# Fitting a minibinder around a glutamate

A glutamate sits among the greasy side chains of a helical patch on antibiotic biosynthesis monooxygenase from Syntrophobacteraceae, the target of this 63-residue minibinder. All structures and binding effects here come from computation rather than measurement.

Target sequence: MIHASLRMKFASNKLAEARKTLCEMVERTRFSQGCLGCNVYQGLLERNVLLFEEWWETQADLERHLRSDPYRHVILVIEMAAECPEIRFSEITHSSGLETLEKTRRSYRELA

Starting binder: MKEERLRKALERYRETAKRYREDKATTEELAKPLFELIDEAEGDIPKVFSHLTPFHKDLFARR

Modelled complex:
Amino acid sequence: MIHASLRMKFASNKLAEARKTLCEMVERTRFSQGCLGCNVYQGLLERNVLLFEEWWETQADLERHLRSDPYRHVILVIEMAAECPEIRFSEITHSSGLETLEKTRRSYRELA
Amino acid sequence: MKEERLRKALERYRETAKRYREDKATTEELAKPLFELIDEAEGDIPKVFSHLTPFHKDLFARR
Repeated sequence: MIHASLRMKFASNKLAEARKTLCEMVERTRFSQGCLGCNVYQGLLERNVLLFEEWWETQADLERHLRSDPYRHVILVIEMAAECPEIRFSEITHSSGLETLEKTRRSYRELA
Repeated sequence: MKEERLRKALERYRETAKRYREDKATTEELAKPLFELIDEAEGDIPKVFSHLTPFHKDLFARR
């Protein structure tokens, strides 16, 4: 599983257009083969920051997406940014959910 | 990849990017040369970023 993270800062006069474009690309990206999820978030404390997040089943699915028309618009948004963006791709080989929290709480009760 | 076509695409992009930074071009006007540059790089994302990101750091740093 591949996680893609793209963090961008915008001048105030570019933020609305960037947000609209990313929202449209989220919808198109979700329909791509191998997409496990896609979202865009805005900072609460840094209101001029947008985070574009993607989850892909395989590296091949990600690479196909990076060559796609939706991603051309993501690259355009990168070029609209006020600063060099922070972009990161991470391979996820293991993850856990609520069960880890429940297991930890159960262990404490048993020790007590 | 054909070096002459890529060089010309880069020139067109850089000129438009300069105008964009000066608020003398629209985002749509920036999109055209950008997408042409991506096409000339044959959609190779590492190659596209090596031509865009290093060349545009100076533009971003001058804000």

That glutamate is the target's Glu79. Mutations are always in the binder, and the residues they touch are the target's. Each mutant is built on the running best, initially the starting binder, and only improvements carry forward.

## Around the target's Lys14

Q: Tyr20 in helix 1 packs against Lys14 and Met80, and Ala31 in helix 2 against Leu76. Before I order Y20D with A31G, does the pair hurt binding?

A: Yes, predicted binding suffers. Asp20 gains a salt bridge to Lys14 while binder Asp23 loses its own, and Gly31 only grazes Leu76. The lost packing probably goes uncompensated.

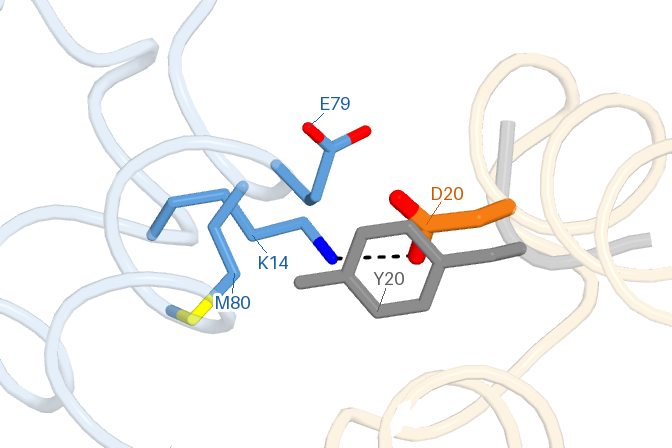
Y20D beside Lys14, Glu79 and Met80, with the old side chain gray, the new one orange and target residues blue. Each close-up shows one of several predicted models, with close polar atoms joined by dashes; the text follows the consensus of the predictions, so the two can differ.

Q: In the loops, Asp23 salt-bridges Lys14, Gly43's backbone hydrogen-bonds to Arg67, and Arg62 has no steady partner. Would D23N, G43N and R62K help or hurt?

A: They are predicted to help, giving a new running best. Asn23 hydrogen-bonds to Asn13 and Lys14, Asn43 rests on Arg67 and hydrogen-bonds to Arg72, and Lys62 stays free. The binder shifts, adding contacts with Ile75, Ile78 and Glu79 that may explain the gain.

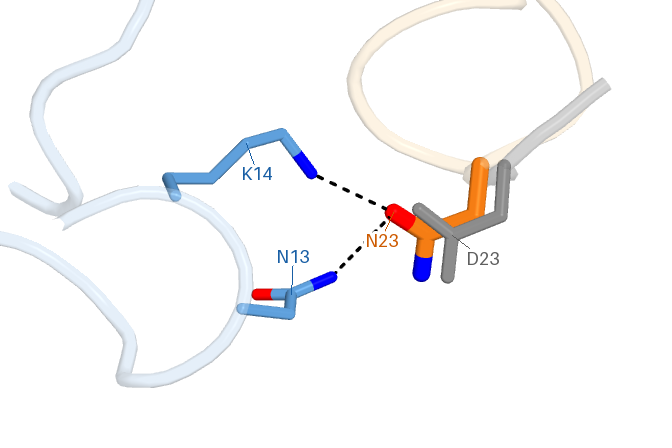
D23N beside the target's Asn13 and Lys14.

## The edges of the site

Q: Asn23 bonds to Asn13 and Lys14, Val48 brushes Ile75, and Phe55 lies against Cys84 and Pro85. Could N23Q, V48I and F55W cost some grip?

A: Yes, the modelled grip loosens sharply. Gln23 scarcely reaches Asn13, Ile48 and Trp55 hold no steady contact, and binder Thr53 loses its bonds to Glu79 as the pose moves. The larger side chains may not fit.

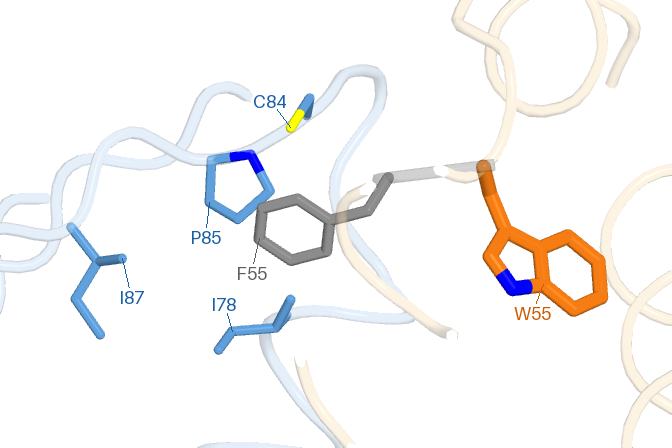
F55W near the target's Ile78, Cys84, Pro85 and Ile87.

Q: Tyr20 covers Lys14 and Met80, while Ile45 in helix 3 touches Leu66 and Ile75. Is the Y20W, I45L mutant worse than the running best?

A: Yes, it is predicted to be far worse. Trp20 keeps both partners, but Leu45 loses Leu66, and binder Phe49 leaves Ile78 and Ile87 in a shifted pose. Changes in shape seem to unseat helix 3.

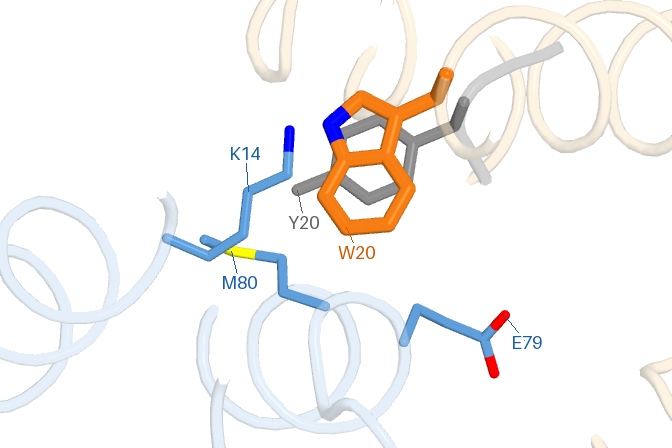
Y20W beside the target's Lys14, Glu79 and Met80.

Q: Next to Tyr20, Arg21 salt-bridges Glu79 and hydrogen-bonds to the backbones of Glu79 and Ala81. Would ordering Y20F with R21D mean weaker binding?

A: Yes, predicted binding drops. Phe20 retains the packing on Lys14 and Met80, but Asp21 merely skims Lys14 and the pose shifts. A short acid is unlikely to replace a long cation beside Glu79.

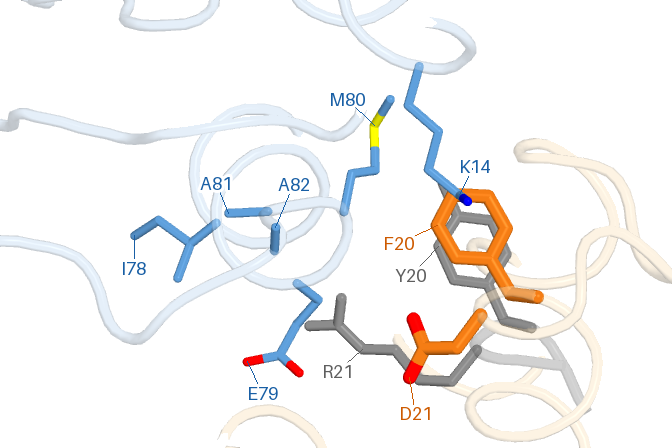
Y20F and R21D near the target's Lys14, Glu79, Met80 and Ala81.

## Around the target's Leu76 and Glu79

Q: Ala31 touches Leu76, Ile38 touches Arg72 and Ile75, and Pro54 in helix 4 touches Glu79. Would A31K, I38Y and P54V help or hurt?

A: Together they hurt, by prediction. Lys31 stays on Leu76, and Tyr38 adds Arg67 and a hydrogen bond to Leu66's backbone. Val54 reaches Ile78, Ala81, Glu83 and Pro85, with a backbone bond to Glu79. These richer contacts do not explain the decline.

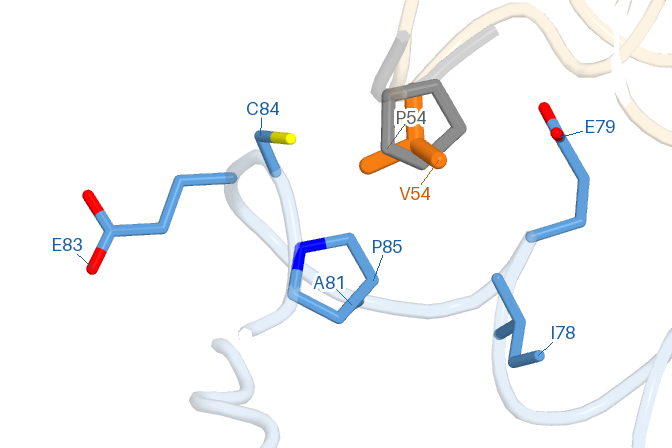
P54V among the target's Ile78, Glu79, Ala81, Glu83 and Pro85.

Q: Thr27 in helix 2 hydrogen-bonds to Glu17 and nestles against Leu76, while Tyr20 covers Lys14 and Met80. Could Y20I and T27Y weaken the hold?

A: Yes, the predicted hold weakens drastically, and the binder cannot be placed reliably. A ring may crowd threonine's small niche, while isoleucine lacks Tyr20's broad face.

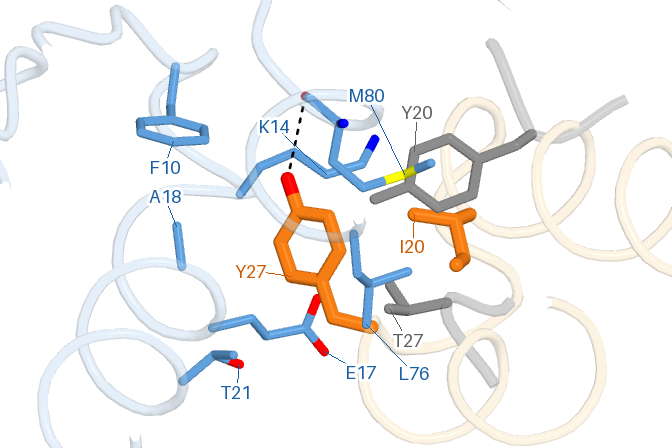
T27Y and Y20I near the target's Lys14, Glu17, Leu76 and Met80.

Q: Arg21 holds Glu79 and Ala81, and Leu34 in helix 2 sits on Ile75 and Leu76. Does R21T with L34K bind worse than the running best?

A: It is predicted to bind much worse, with no trustworthy pose. Threonine cannot form arginine's salt bridge, and lysine would bring charge onto a greasy patch, so either could be responsible.

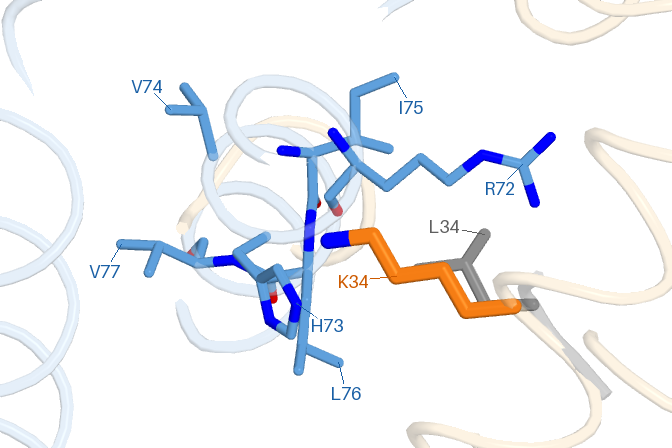
L34K near the target's Ile75 and Leu76, with the mutant overlaid on the earlier pose.

Q: Ala31 rests on Leu76 and Pro54 on Glu79. If I order just A31S and P54V, does binding suffer?

A: No, predicted binding improves, and this becomes the running best. Ser31 keeps Leu76. Val54 spreads across Ile78, Glu79, Ala81, Glu83 and Pro85 and forms a backbone bond to Glu79, plausibly because it has the backbone NH that proline lacks. Valine's presence in both mutants suggests that Lys31 or Tyr38 caused the earlier setback.

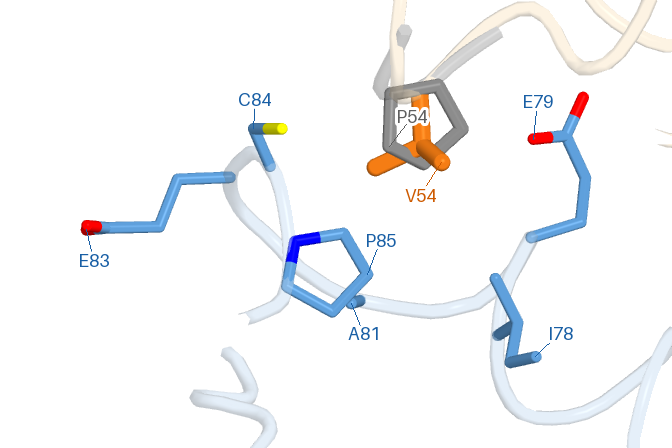
P54V beside the target's Ile78, Glu79, Ala81, Glu83 and Pro85.

Q: Leu52, just before helix 4, touches Ile75, and Thr53 hydrogen-bonds to Glu79 through backbone and side chain. Would L52R and T53G help or hurt?

A: They hurt badly in the prediction. Neither new residue keeps a steady contact, the pose moves, and binder Arg21 loses its bonds to the target backbone. Removing a greasy anchor and a hydroxyl together probably unmoors this turn.

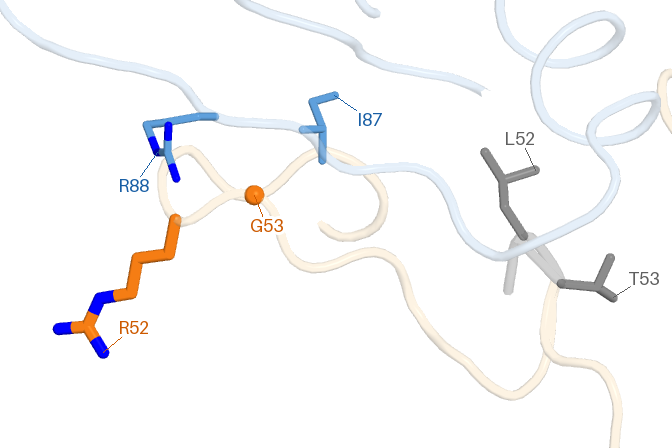
L52R and T53G near the target's Ile87 and Arg88, with the old binder overlaid on the new pose.

## Along the target's helix from Arg72 to Glu79

Q: Arg21 pairs with Glu79, and Asp39 in helix 2 with Arg72. Could R21E and D39Q loosen the grip?

A: Yes, the computed grip slackens greatly. Both salt bridges vanish, as do the hydrogen bonds from binder Phe35 and Asn43 to Arg72. Glu21 probably repels Glu79, and neutral Gln39 offers Arg72 no countercharge.

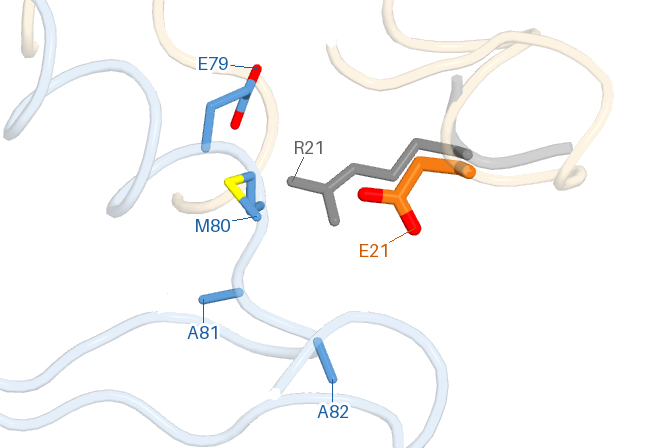
R21E near the target's Glu79, Met80, Ala81 and Ala82.

Q: Phe35 lies against Arg72 and His73, with a backbone bond to Arg72, and Val54 spans Ile78 to Pro85. Is the F35Y, V54A mutant a poorer binder?

A: Yes, it is predicted to be poorer. Tyr35 packs against Arg72 and Leu76 and hydrogen-bonds to His73, but Ala54 has no lasting contact. Alanine is likely too small to fill valine's place.

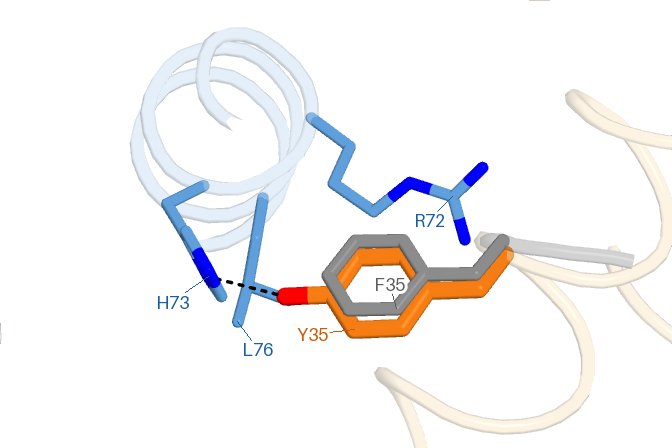
F35Y beside the target's Arg72, His73 and Leu76.

Q: Arg21 grips Glu79 and Ala81, and Phe35 covers Arg72 and His73. Before R21Q and F35N go on the order sheet, do they harm binding?

A: Yes, predicted binding falls steeply. Gln21 hardly meets Glu79, and Asn35 keeps only the backbone bond to Arg72. Neutral amides apparently cannot stand in for both a charge and a ring.

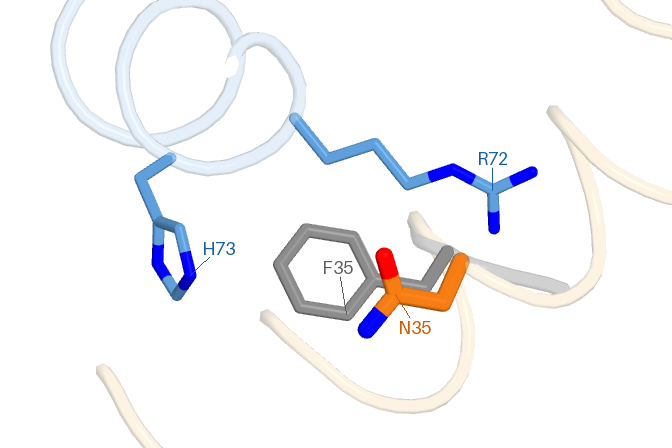
F35N beside the target's Arg72 and His73.

Q: Leu34 packs against Ile75 and Leu76, and Asp39 salt-bridges Arg72. Would L34Y and D39L help or hurt?

A: They are expected to hurt severely, and no dependable pose emerges. Tyrosine may overfill leucine's space, while Leu39 cannot pair with arginine's charge.

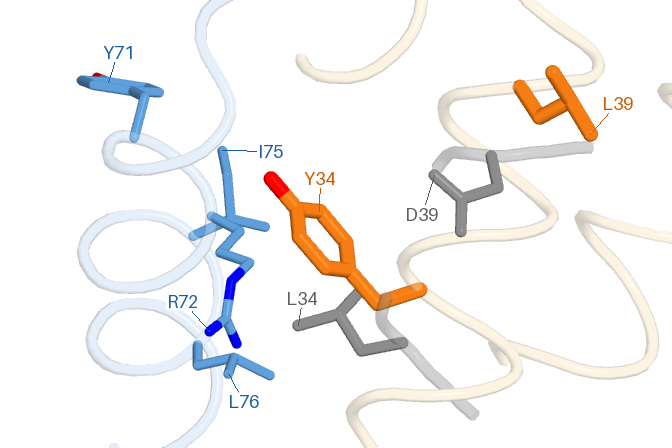
L34Y and D39L near the target's Tyr71, Arg72, Ile75 and Leu76.

Q: Thr53 bonds to Glu79, while His56, also in helix 4, has no regular partner. Could T53S and H56S cost some grip?

A: Yes, the predicted grip loosens. Ser53 preserves the bonds and Ser56 stays free, so the contacts leave this unexplained.

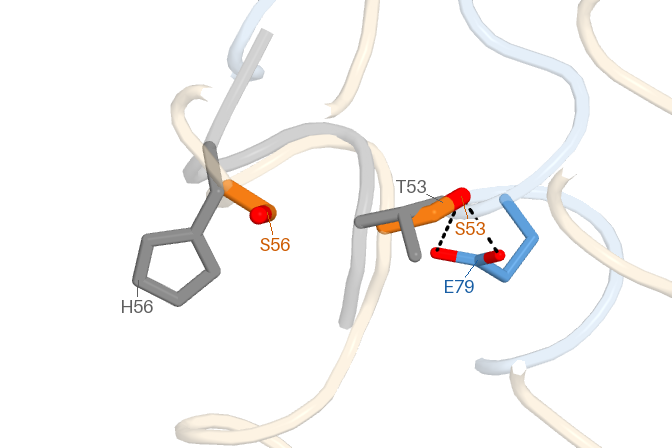
T53S and H56S near the target's Glu79.

Q: Tyr20 covers Lys14 and Met80, Leu30 touches Leu76 and Glu79, and Leu34 touches Ile75 and Leu76. Is the Y20N, L30K, L34M mutant worse than the running best?

A: Yes, far worse in the prediction, with the binder's placement uncertain. Asparagine and lysine make the packing face more polar, which probably outweighs any attraction of Lys30 to Glu79.

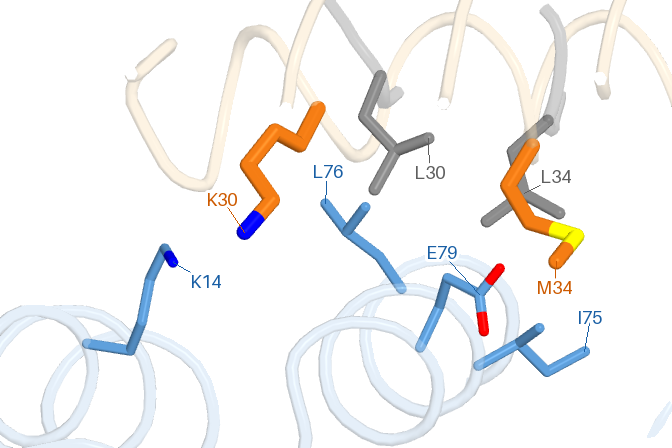
L30K and L34M near the target's Ile75, Leu76 and Glu79, with the mutant overlaid on the earlier pose.

Q: Tyr13 in helix 1 packs against and hydrogen-bonds to Glu79, while Asp58 in helix 4 has no steady contact. Would ordering Y13F with D58V set binding back?

A: No, predicted binding improves, making this the running best. Phe13 keeps the packing without the hydrogen bond, and Val58 stays clear of the target. Binder Tyr20 gains a backbone bond to Lys14, and Leu52 reaches Ile78. The benefit may be indirect, and neither mutation can be singled out.

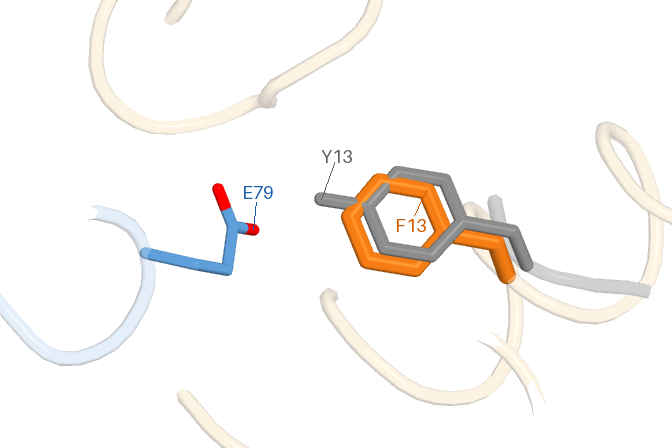
Y13F beside the target's Glu79.

## What this target wants

The best design carries Y13F, D23N, A31S, G43N, P54V, D58V and R62K. It is predicted to bind far better than the start, with a confidently modelled interface.

Final binder: MKEERLRKALERFRETAKRYRENKATTEELSKPLFELIDEAENDIPKVFSHLTVFHKVLFAKR

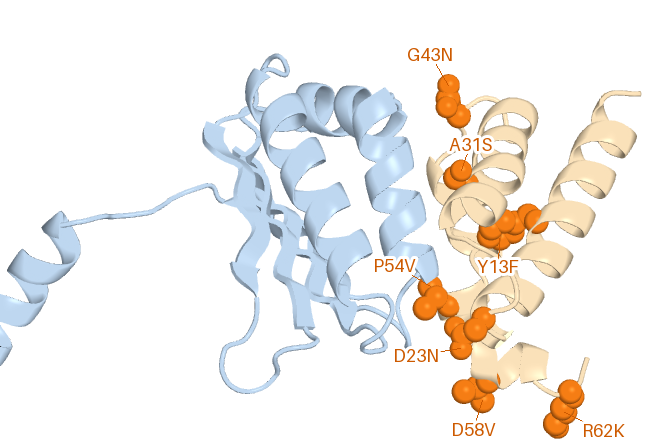
The final complex, with the target pale blue, the binder pale orange and side chains that differ from the start as orange spheres.

Because mutations came in groups, individual preferences are inferences. The predictions favor surrounding the target's Glu79 with binder Arg21's positive charge, Thr53's hydroxyl, Val54's backbone and Phe13's ring. The target's Arg72 suits an acid at binder position 39, an amide at 43 and a ring at 35.

They also favor greasy cover for the target's Ile75, Leu76 and Ile78, supplied by binder Leu30, Leu34, Ile45, Phe49, Leu52, Val54 and Phe55. Binder Tyr20 belongs over the target's Lys14 and Met80, with small residues at binder positions 27 and 31.

The predictions argue against giving up the salt bridges to Glu79 and Arg72, putting charge on the greasy face, enlarging closely packed side chains or shrinking Val54. Extra contacts alone do not guarantee better predicted binding.